Scientist: The target is a DUF982 domain-containing protein from Rhizobium, or possibly one domain of it: MTSQKQIEGTWSEPVFVQVGMNAPEAVGGASEALEFLANRWKGSRREHAFAREICAAAVSGHVSQETARKAFIQAADEARMSTCAPQGRS

The starting nanobody, numbered sequentially like the target, is: QVQLVESGGGLVQAGGSLRLSCAASGFPISLAVGAWYRQAPGKEREWVAAINGGDGSTKYADSVKGRFTISRDNAKNTVYLQMNSLKPEDTAVYYCYVFWNFHYWGQGTQVTVSA

Backbone model:
Amino acid sequence: MTSQKQIEGTWSEPVFVQVGMNAPEAVGGASEALEFLANRWKGSRREHAFAREICAAAVSGHVSQETARKAFIQAADEARMSTCAPQGRS
Amino acid sequence: QVQLVESGGGLVQAGGSLRLSCAASGFPISLAVGAWYRQAPGKEREWVAAINGGDGSTKYADSVKGRFTISRDNAKNTVYLQMNSLKPEDTAVYYCYVFWNFHYWGQGTQVTVSA
């Protein structure tokens, strides 16, 4: 098992997304989010463009991972994807 | 109607192993993200591991990498968490989570690791 924290993402909790009828995915950090925003997104509106910039900034260390996670959630909400696990309960 | 039923929790000594199971009904887990979360007394829920629908790729929290393995058996519609080299800090209620259109949670199973 390899640990590549800086490349594979650093969010303590992933964001779960589903595009249309495709299989849902767990996005675990700004690097993965950036790849998702670039390669699996249909259309580009304001929050999508913003999230790409913020996630890129987080990958280069200029913005926190949590800020990138919030921006990614906003882009997913704009695109009407299901985005987050609710806070846990029993 | 979607249901998730966890099993496999219990009391184990440090260094030991447990395998948790989450049997799903009402949808095929091969299409879903499966995940495990845990919550220790007095702490916030924390994510442990996830397995993606489709390709089955996995992700792990740093605290469990190398010790825990998430997997699934599509024929049994079940997600597993193999927990090895258990430590007292792994003590928690473990919750199964599945995402496919909606978020689904199991009711939890207790894991207790004694020194």
């Amino acid at each position: 098992m390899t640990s590549q924290k800086q490349i594979e993402g650093t969010w303590s909790e992933p964001v779960f997304v589903q595009v249309g009828m495709n299989a849902p995915e767990a996005v675990g950090g700004a690097s993965e989010a950036l790849e998702f925003l670039a390669n699996r997104w249909k259309g580009s509106r304001r929050e999508h463009a913003f999230a790409r910039e913020i996630c890129a900034a987080a990958v280069s260390g200029h913005v926190s991972q949590e800020t990138a996670r919030k921006a990614f959630i906003q882009a997913a909400d704009e695109a009407r994807m299901s985005t987050c696990a609710p806070q846990g309960r029993s | 109607q979607v249901q998730l039923v966890e099993s496999g929790g219990g009391l184990v000594q440090a260094g030991g192993s447990l395998r948790l199971s989450c049997a799903a009904s009402g949808f095929p887990i091969s299409l879903a993200v499966g995940a495990w979360y845990r919550q220790a007394p007095g702490k916030e829920r924390e994510w442990v591991a996830a397995i993606n629908g489709g390709d089955g790729s996995t992700k792990y929290a740093d605290s469990v990498k190398g010790r825990f393995t998430i997997s699934r058996d599509n024929a049994k519609n079940t997600v597993y968490l193999q927990m090895n080299s258990l430590k007292p800090e792994d003590t928690a209620v473990y919750y199964c989570y599945v995402f496919w259109n909606f978020h689904y949670w199991g009711q939890g199973t207790q894991v207790t690791v004694s020194a």

Colleague: All the structures and effects here are computed, and none has been confirmed by experiment.

Scientist: The first mutant changes the nanobody's tyrosine 97 to proline, in CDR3. What happens?

Colleague: Tyr97 rests against the target's Phe16 and Ala85. The substitution is predicted to weaken binding sharply, and no reliable bound structure emerges. Proline removes the aromatic ring and constrains the backbone, and either could be responsible. The starting design remains the running best.

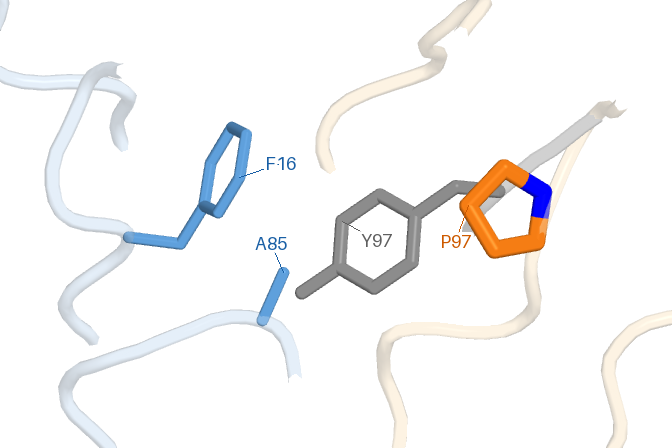
Tyrosine 97 to proline, overlaid on the earlier design's pose, with the old side chain gray, the new one orange and the target's Phe16 and Ala85 blue. Dashes in these pictures mark polar contacts in a single prediction; the text goes by what most predictions agree on, which may be fewer bonds.

Scientist: What about phenylalanine 99 to histidine, also in CDR3?

Colleague: Phe99 lies against the target's Phe16, Val17, Gln18, Pro24 and Ser82. Histidine is predicted to weaken binding greatly, leaving the complex uncertain. It keeps a ring, but a smaller, more polar one, which probably suits this partly hydrophobic patch poorly.

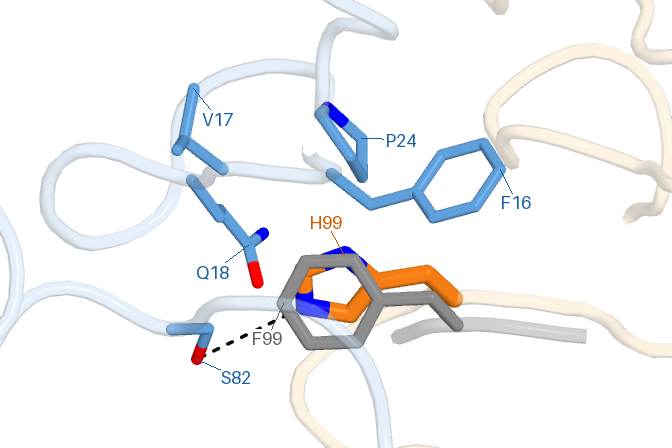
Phenylalanine 99 to histidine, with the target's Phe16, Val17, Gln18, Pro24 and Ser82.

Scientist: And histidine 103 to lysine, further along that loop?

Colleague: His103 hydrogen-bonds to the backbone of the target's Cys84 and packs against Cys84, Ala85 and Pro86. This mutant is predicted to weaken binding and is set aside. Its placement is unreliable, but a flexible, charged chain may be a poor replacement for a compact ring that both packs and bonds.

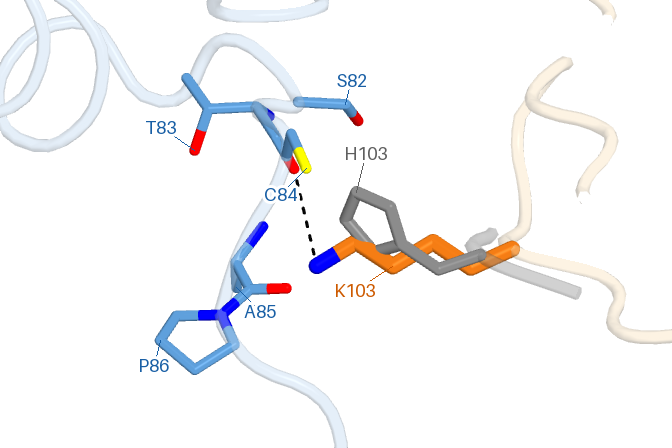
Histidine 103 to lysine, beside the target's Ser82 through Pro86.

Scientist: In CDR2, how does glycine 53 to aspartate fare?

Colleague: Gly53 only grazes the target's Ala23 and Pro24. Aspartate is predicted to weaken binding severely, with no dependable docking. Such light contacts don't explain that, though the loop may need glycine's flexibility or lack room for a charged side chain.

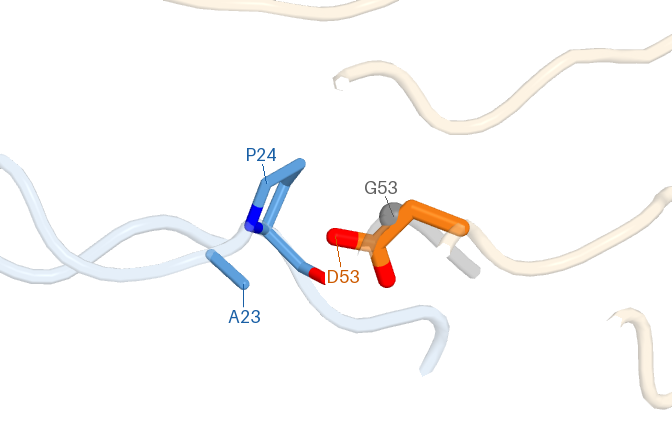
Glycine 53 to aspartate, near the target's Ala23 and Pro24.

Scientist: What does phenylalanine 99 to serine do?

Colleague: It removes the ring that spans the target's Phe16, Val17, Gln18, Pro24 and Ser82. That is predicted to weaken binding heavily, and the nanobody finds no convincing position. Small, polar serine presumably leaves most of that surface uncovered.

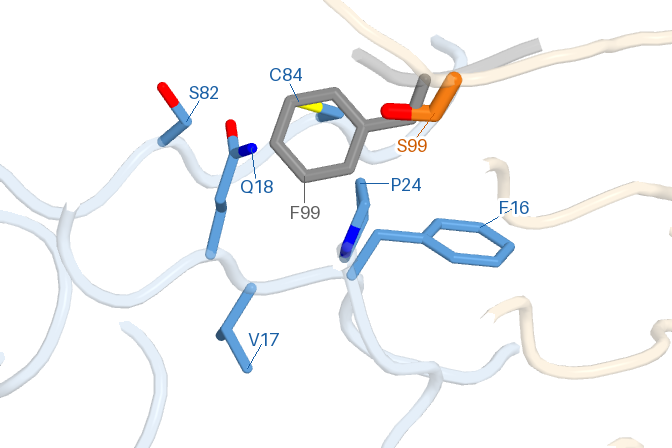
Phenylalanine 99 to serine, with the target's Phe16, Val17, Gln18, Pro24, Ser82 and Cys84.

Scientist: How about alanine 32 to serine, in CDR1?

Colleague: Ala32 just brushes the target's Pro24. Predicted binding is essentially unchanged. Serine brushes the same proline, and the nanobody's Ala50 picks up a contact with the target's Phe16. The added hydroxyl seems to matter little at this edge, and the starting design is still the running best.

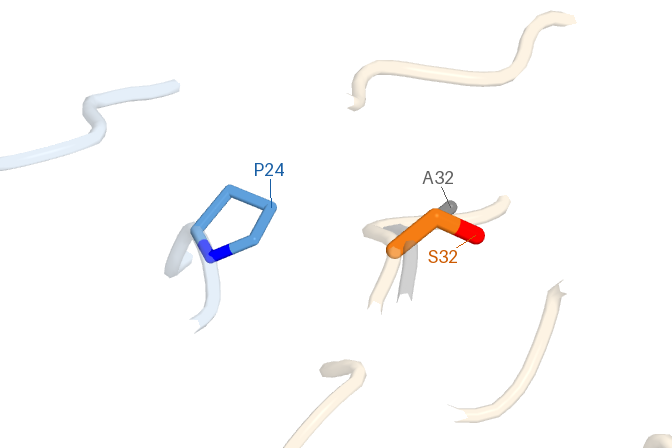
Alanine 32 to serine, next to the target's Pro24.

Scientist: The next mutant combines tyrosine 97 to leucine with asparagine 101 to arginine, both in CDR3. What comes of that?

Colleague: Tyr97 touches the target's Phe16 and Ala85, while Asn101 uses its backbone to hydrogen-bond to the target's Gln18. The pair is predicted to strengthen binding and becomes the running best.

Leu97 packs against the target's Phe16 and Cys84. Arg101 keeps the Gln18 bond, adds a backbone bond to Ser82 and lies against Met21. The nanobody's Ala35 and Ala50 also meet the target's Phe16, and its Tyr37 reaches Pro86. A smaller residue at 97 may let the surfaces settle closer while arginine's long chain extends the contact, but neither substitution can be credited alone.

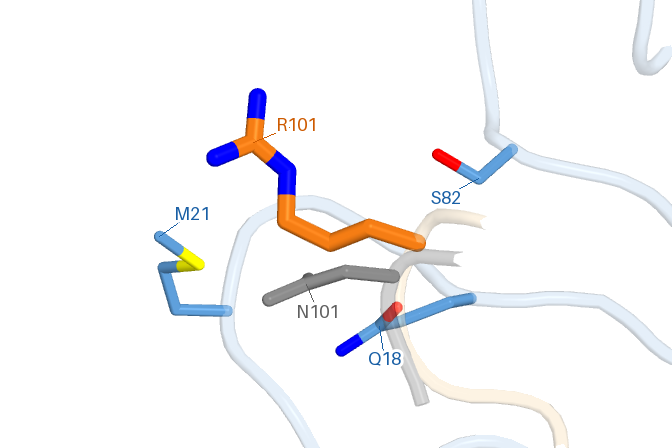
Asparagine 101 to arginine, with the target's Gln18, Met21 and Ser82.

Scientist: From there, what about leucine 97 to valine together with phenylalanine 99 to tyrosine?

Colleague: Leu97 contacts the target's Phe16 and Cys84, and Phe99 now covers Thr83 and Cys84 as well as its earlier partners. Together these substitutions are predicted to weaken binding drastically, with no trustworthy complex. Valine may fall short, or tyrosine's hydroxyl may crowd a snug site. This mutant cannot separate the two.

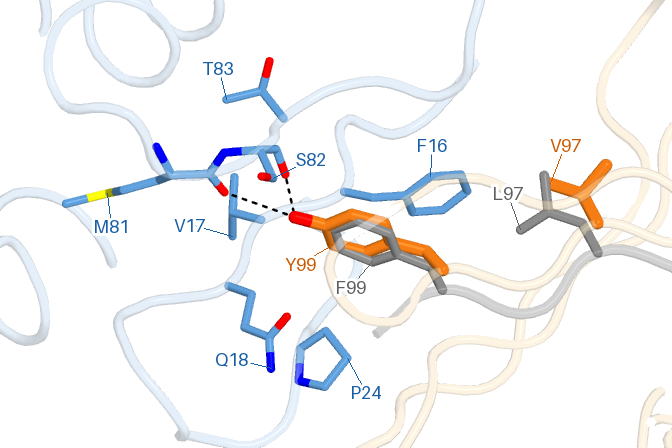
Leucine 97 to valine and phenylalanine 99 to tyrosine, with the target's Phe16, Val17, Gln18, Pro24, Met81, Ser82 and Thr83.

Scientist: And phenylalanine 99 to valine on its own?

Colleague: Phe99 bridges the target's Phe16 to Gln18 stretch, Pro24, and the Ser82 to Cys84 stretch. Valine is predicted to weaken binding, so phenylalanine stays. Val99 reaches only the target's Phe16 and Thr83, and the contacts gained by the nanobody's Ala35, Tyr37 and Ala50 disappear. His103 forms new hydrogen bonds to the target's Thr83, apparently too little to make up for the missing ring.

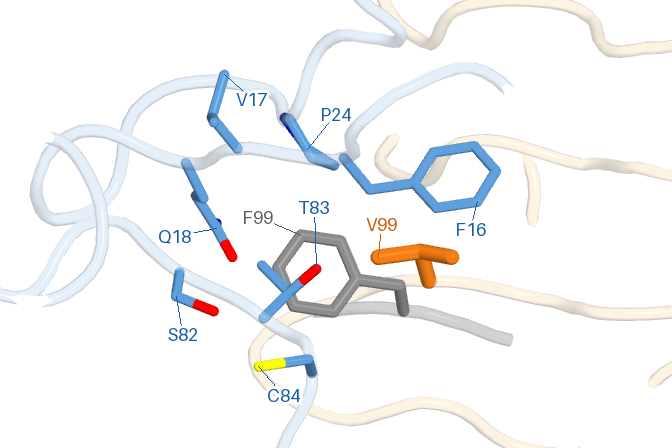
Phenylalanine 99 to valine, with the target's Phe16 to Gln18, Pro24 and Ser82 to Cys84.

Scientist: What happens with leucine 31 to asparagine, in CDR1?

Colleague: Leu31 makes only glancing contact with the target's Ala23 and Pro24. The substitution is predicted to strengthen binding substantially and joins Leu97 and Arg101 in the running best. Asn31 touches those residues just as lightly, though the nanobody's Trp100 now packs against the target's Asn22. Its own contacts don't explain the gain. Perhaps a polar residue suits this rim position and helps the neighboring loops settle.

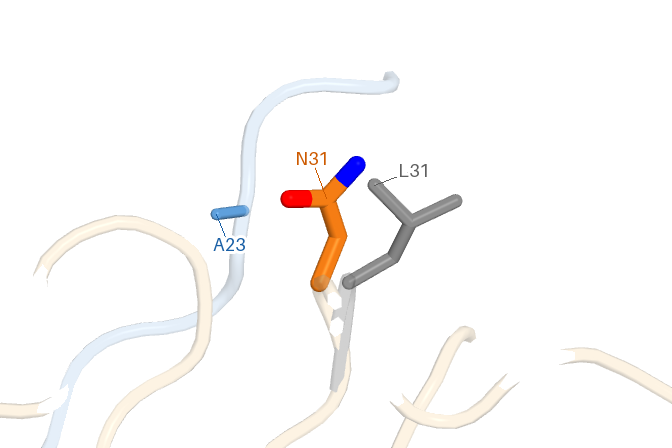
Leucine 31 to asparagine, near the target's Ala23.

Scientist: Next comes asparagine 52 to aspartate, in CDR2, paired with leucine 97 to tyrosine. How does that go?

Colleague: Asn52 hydrogen-bonds to the backbone of the target's Ala26, and Leu97 now packs only against Cys84. The combination is predicted to weaken binding greatly, and its pose is unreliable. Aspartate loses the amide's hydrogen-bond donor and brings negative charge near the target's Glu25, while tyrosine restores bulk at 97. Either could contribute.

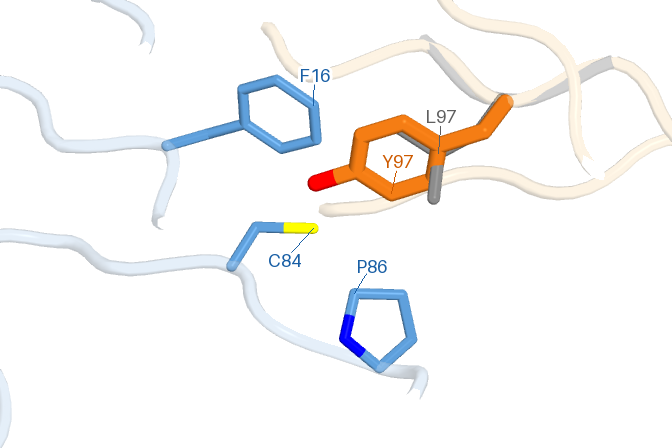
Leucine 97 to tyrosine, overlaid on the earlier design's pose, with the target's Phe16, Cys84 and Pro86.

Scientist: What about arginine 101 to proline?

Colleague: In the running best, Arg101 bonds through its backbone to the target's Gln18 and leans on Met21. Proline is predicted to weaken binding markedly. It only skims the target's Gln18 and Ser82, and the nanobody's Trp100 loses Met21 too, despite a few new contacts elsewhere. Proline has no backbone NH to donate and restricts the loop's shape, which could explain the lost bond.

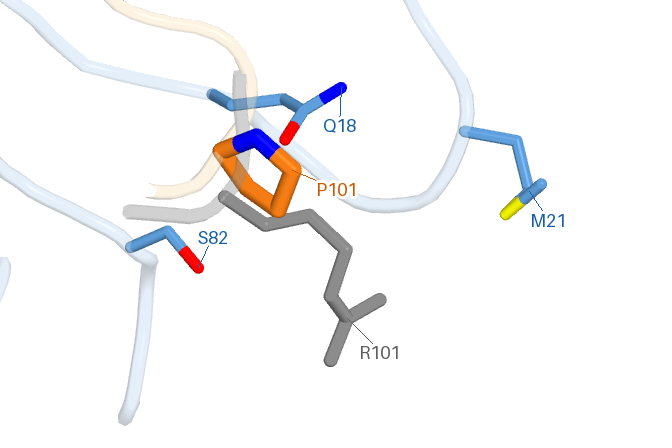
Arginine 101 to proline, with the target's Gln18, Met21 and Ser82.

Scientist: And phenylalanine 99 to leucine?

Colleague: Phe99 still ties the target's Phe16 and Pro24 region to the strand carrying Ser82 to Cys84. Leucine is predicted to weaken binding by a wide margin. It keeps only the target's Phe16 and Pro24, and the nanobody's Ala35, Tyr37 and Leu97 each lose a contact. Hydrophobicity alone seems insufficient, so the site probably needs the reach and flat shape of a phenyl ring.

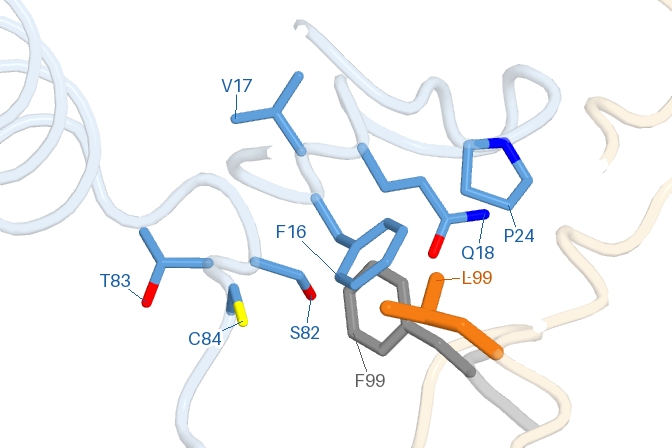
Phenylalanine 99 to leucine, with the target's Phe16 to Gln18, Pro24 and Ser82 to Cys84.

Scientist: How does leucine 97 to tyrosine do alongside arginine 101 to glycine?

Colleague: Leu97 sits against the target's Cys84, and Arg101 engages Gln18 and Met21. This mutant is predicted to weaken binding considerably. Tyr97 contacts the target's Phe16 and Pro86, while Gly101 keeps the Gln18 backbone bond but misses Met21. The nanobody's Phe99 also loses the target's Thr83 and Cys84. Tyrosine may push that strand away, or glycine may loosen the loop.

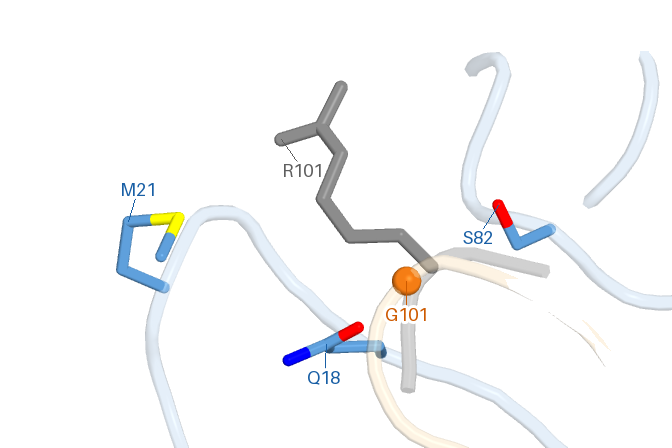
Arginine 101 to glycine, with the target's Gln18, Met21 and Ser82.

Scientist: What of asparagine 52 to serine with arginine 101 to asparagine?

Colleague: Asn52 bonds to the backbone of the target's Ala26, and Arg101 has its Gln18 bond and Met21 contact. The two substitutions are predicted to weaken binding a great deal. Yet both hydrogen bonds survive, Asn101 adds one to the target's Ser82, and the nanobody's Gly53 adds one to Pro24. Losing arginine's packing against Met21 may matter, but the contacts don't fully explain the drop, and serine could share the blame.

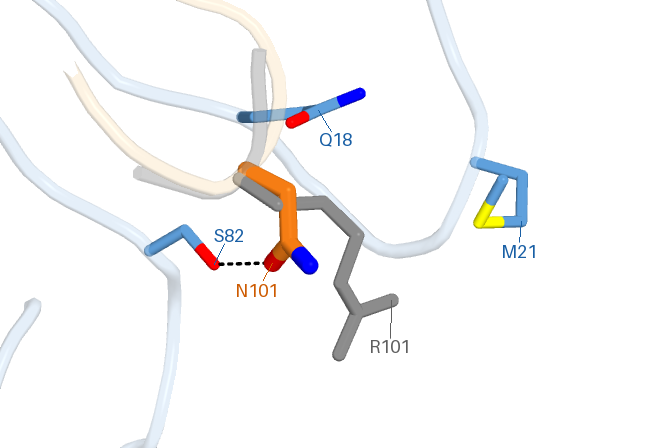
Arginine 101 to asparagine, with the target's Gln18, Met21 and Ser82.

Scientist: And asparagine 31 to leucine with valine 33 to proline, both in CDR1?

Colleague: Asn31 lightly touches the target's Ala23 and Pro24, while Val33 packs against Phe16 and Pro24. The pair is predicted to weaken binding sharply, with no credible bound structure. Restoring leucine undoes an earlier gain, but that design still docked with Val33, so proline probably does further harm by distorting the backbone.

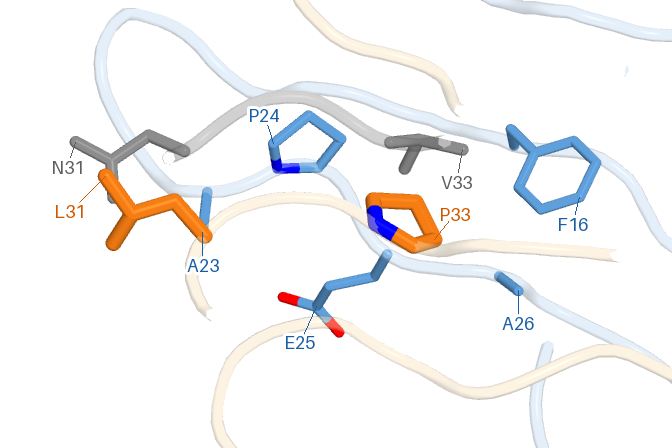
Asparagine 31 to leucine and valine 33 to proline, with the target's Phe16 and Ala23 through Ala26.

Scientist: Which design comes out best overall?

Colleague: The one carrying leucine 31 to asparagine, tyrosine 97 to leucine and asparagine 101 to arginine. It is predicted to bind far more strongly than the start, with a confidently modelled interface.

Its sequence is: QVQLVESGGGLVQAGGSLRLSCAASGFPISNAVGAWYRQAPGKEREWVAAINGGDGSTKYADSVKGRFTISRDNAKNTVYLQMNSLKPEDTAVYYCLVFWRFHYWGQGTQVTVSA

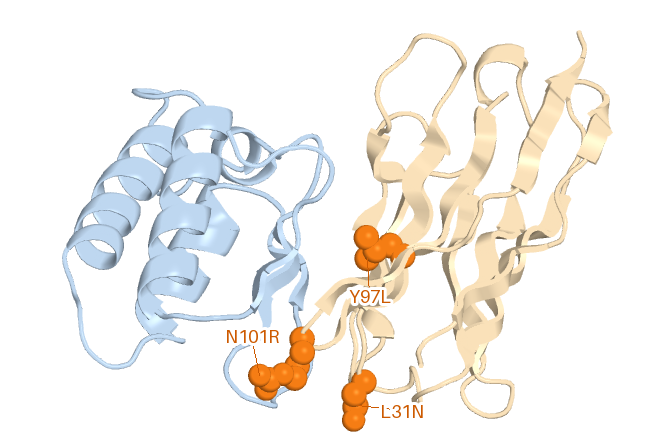
The final complex, with the target pale blue, the nanobody pale orange and the side chains that differ from the start as orange spheres.

Scientist: So what does this target want from a binder?

Colleague: The predictions favor nonpolar cover for the target's Phe16, Pro24 and Cys84. The nanobody's Phe99 spans all three, supported by Val33, Ala35, Ala50 and Leu97. They favor Leu97 and Arg101 as a pair, with Arg101 bonding through its backbone to the target's Gln18 and joining Trp100 against Met21. They also favor polar asparagine over leucine at 31, glycine over aspartate at 53, and histidine over lysine at 103.

Around that core, the nanobody's Tyr37 hydrogen-bonds to the target's Glu13, Asn52 bonds to the Ala26 backbone, and Lys59 forms a salt bridge with Glu32, though none was changed alone. The predictions argue against proline at 97 or 101, probably at 33 too, and against any smaller or more polar replacement for Phe99.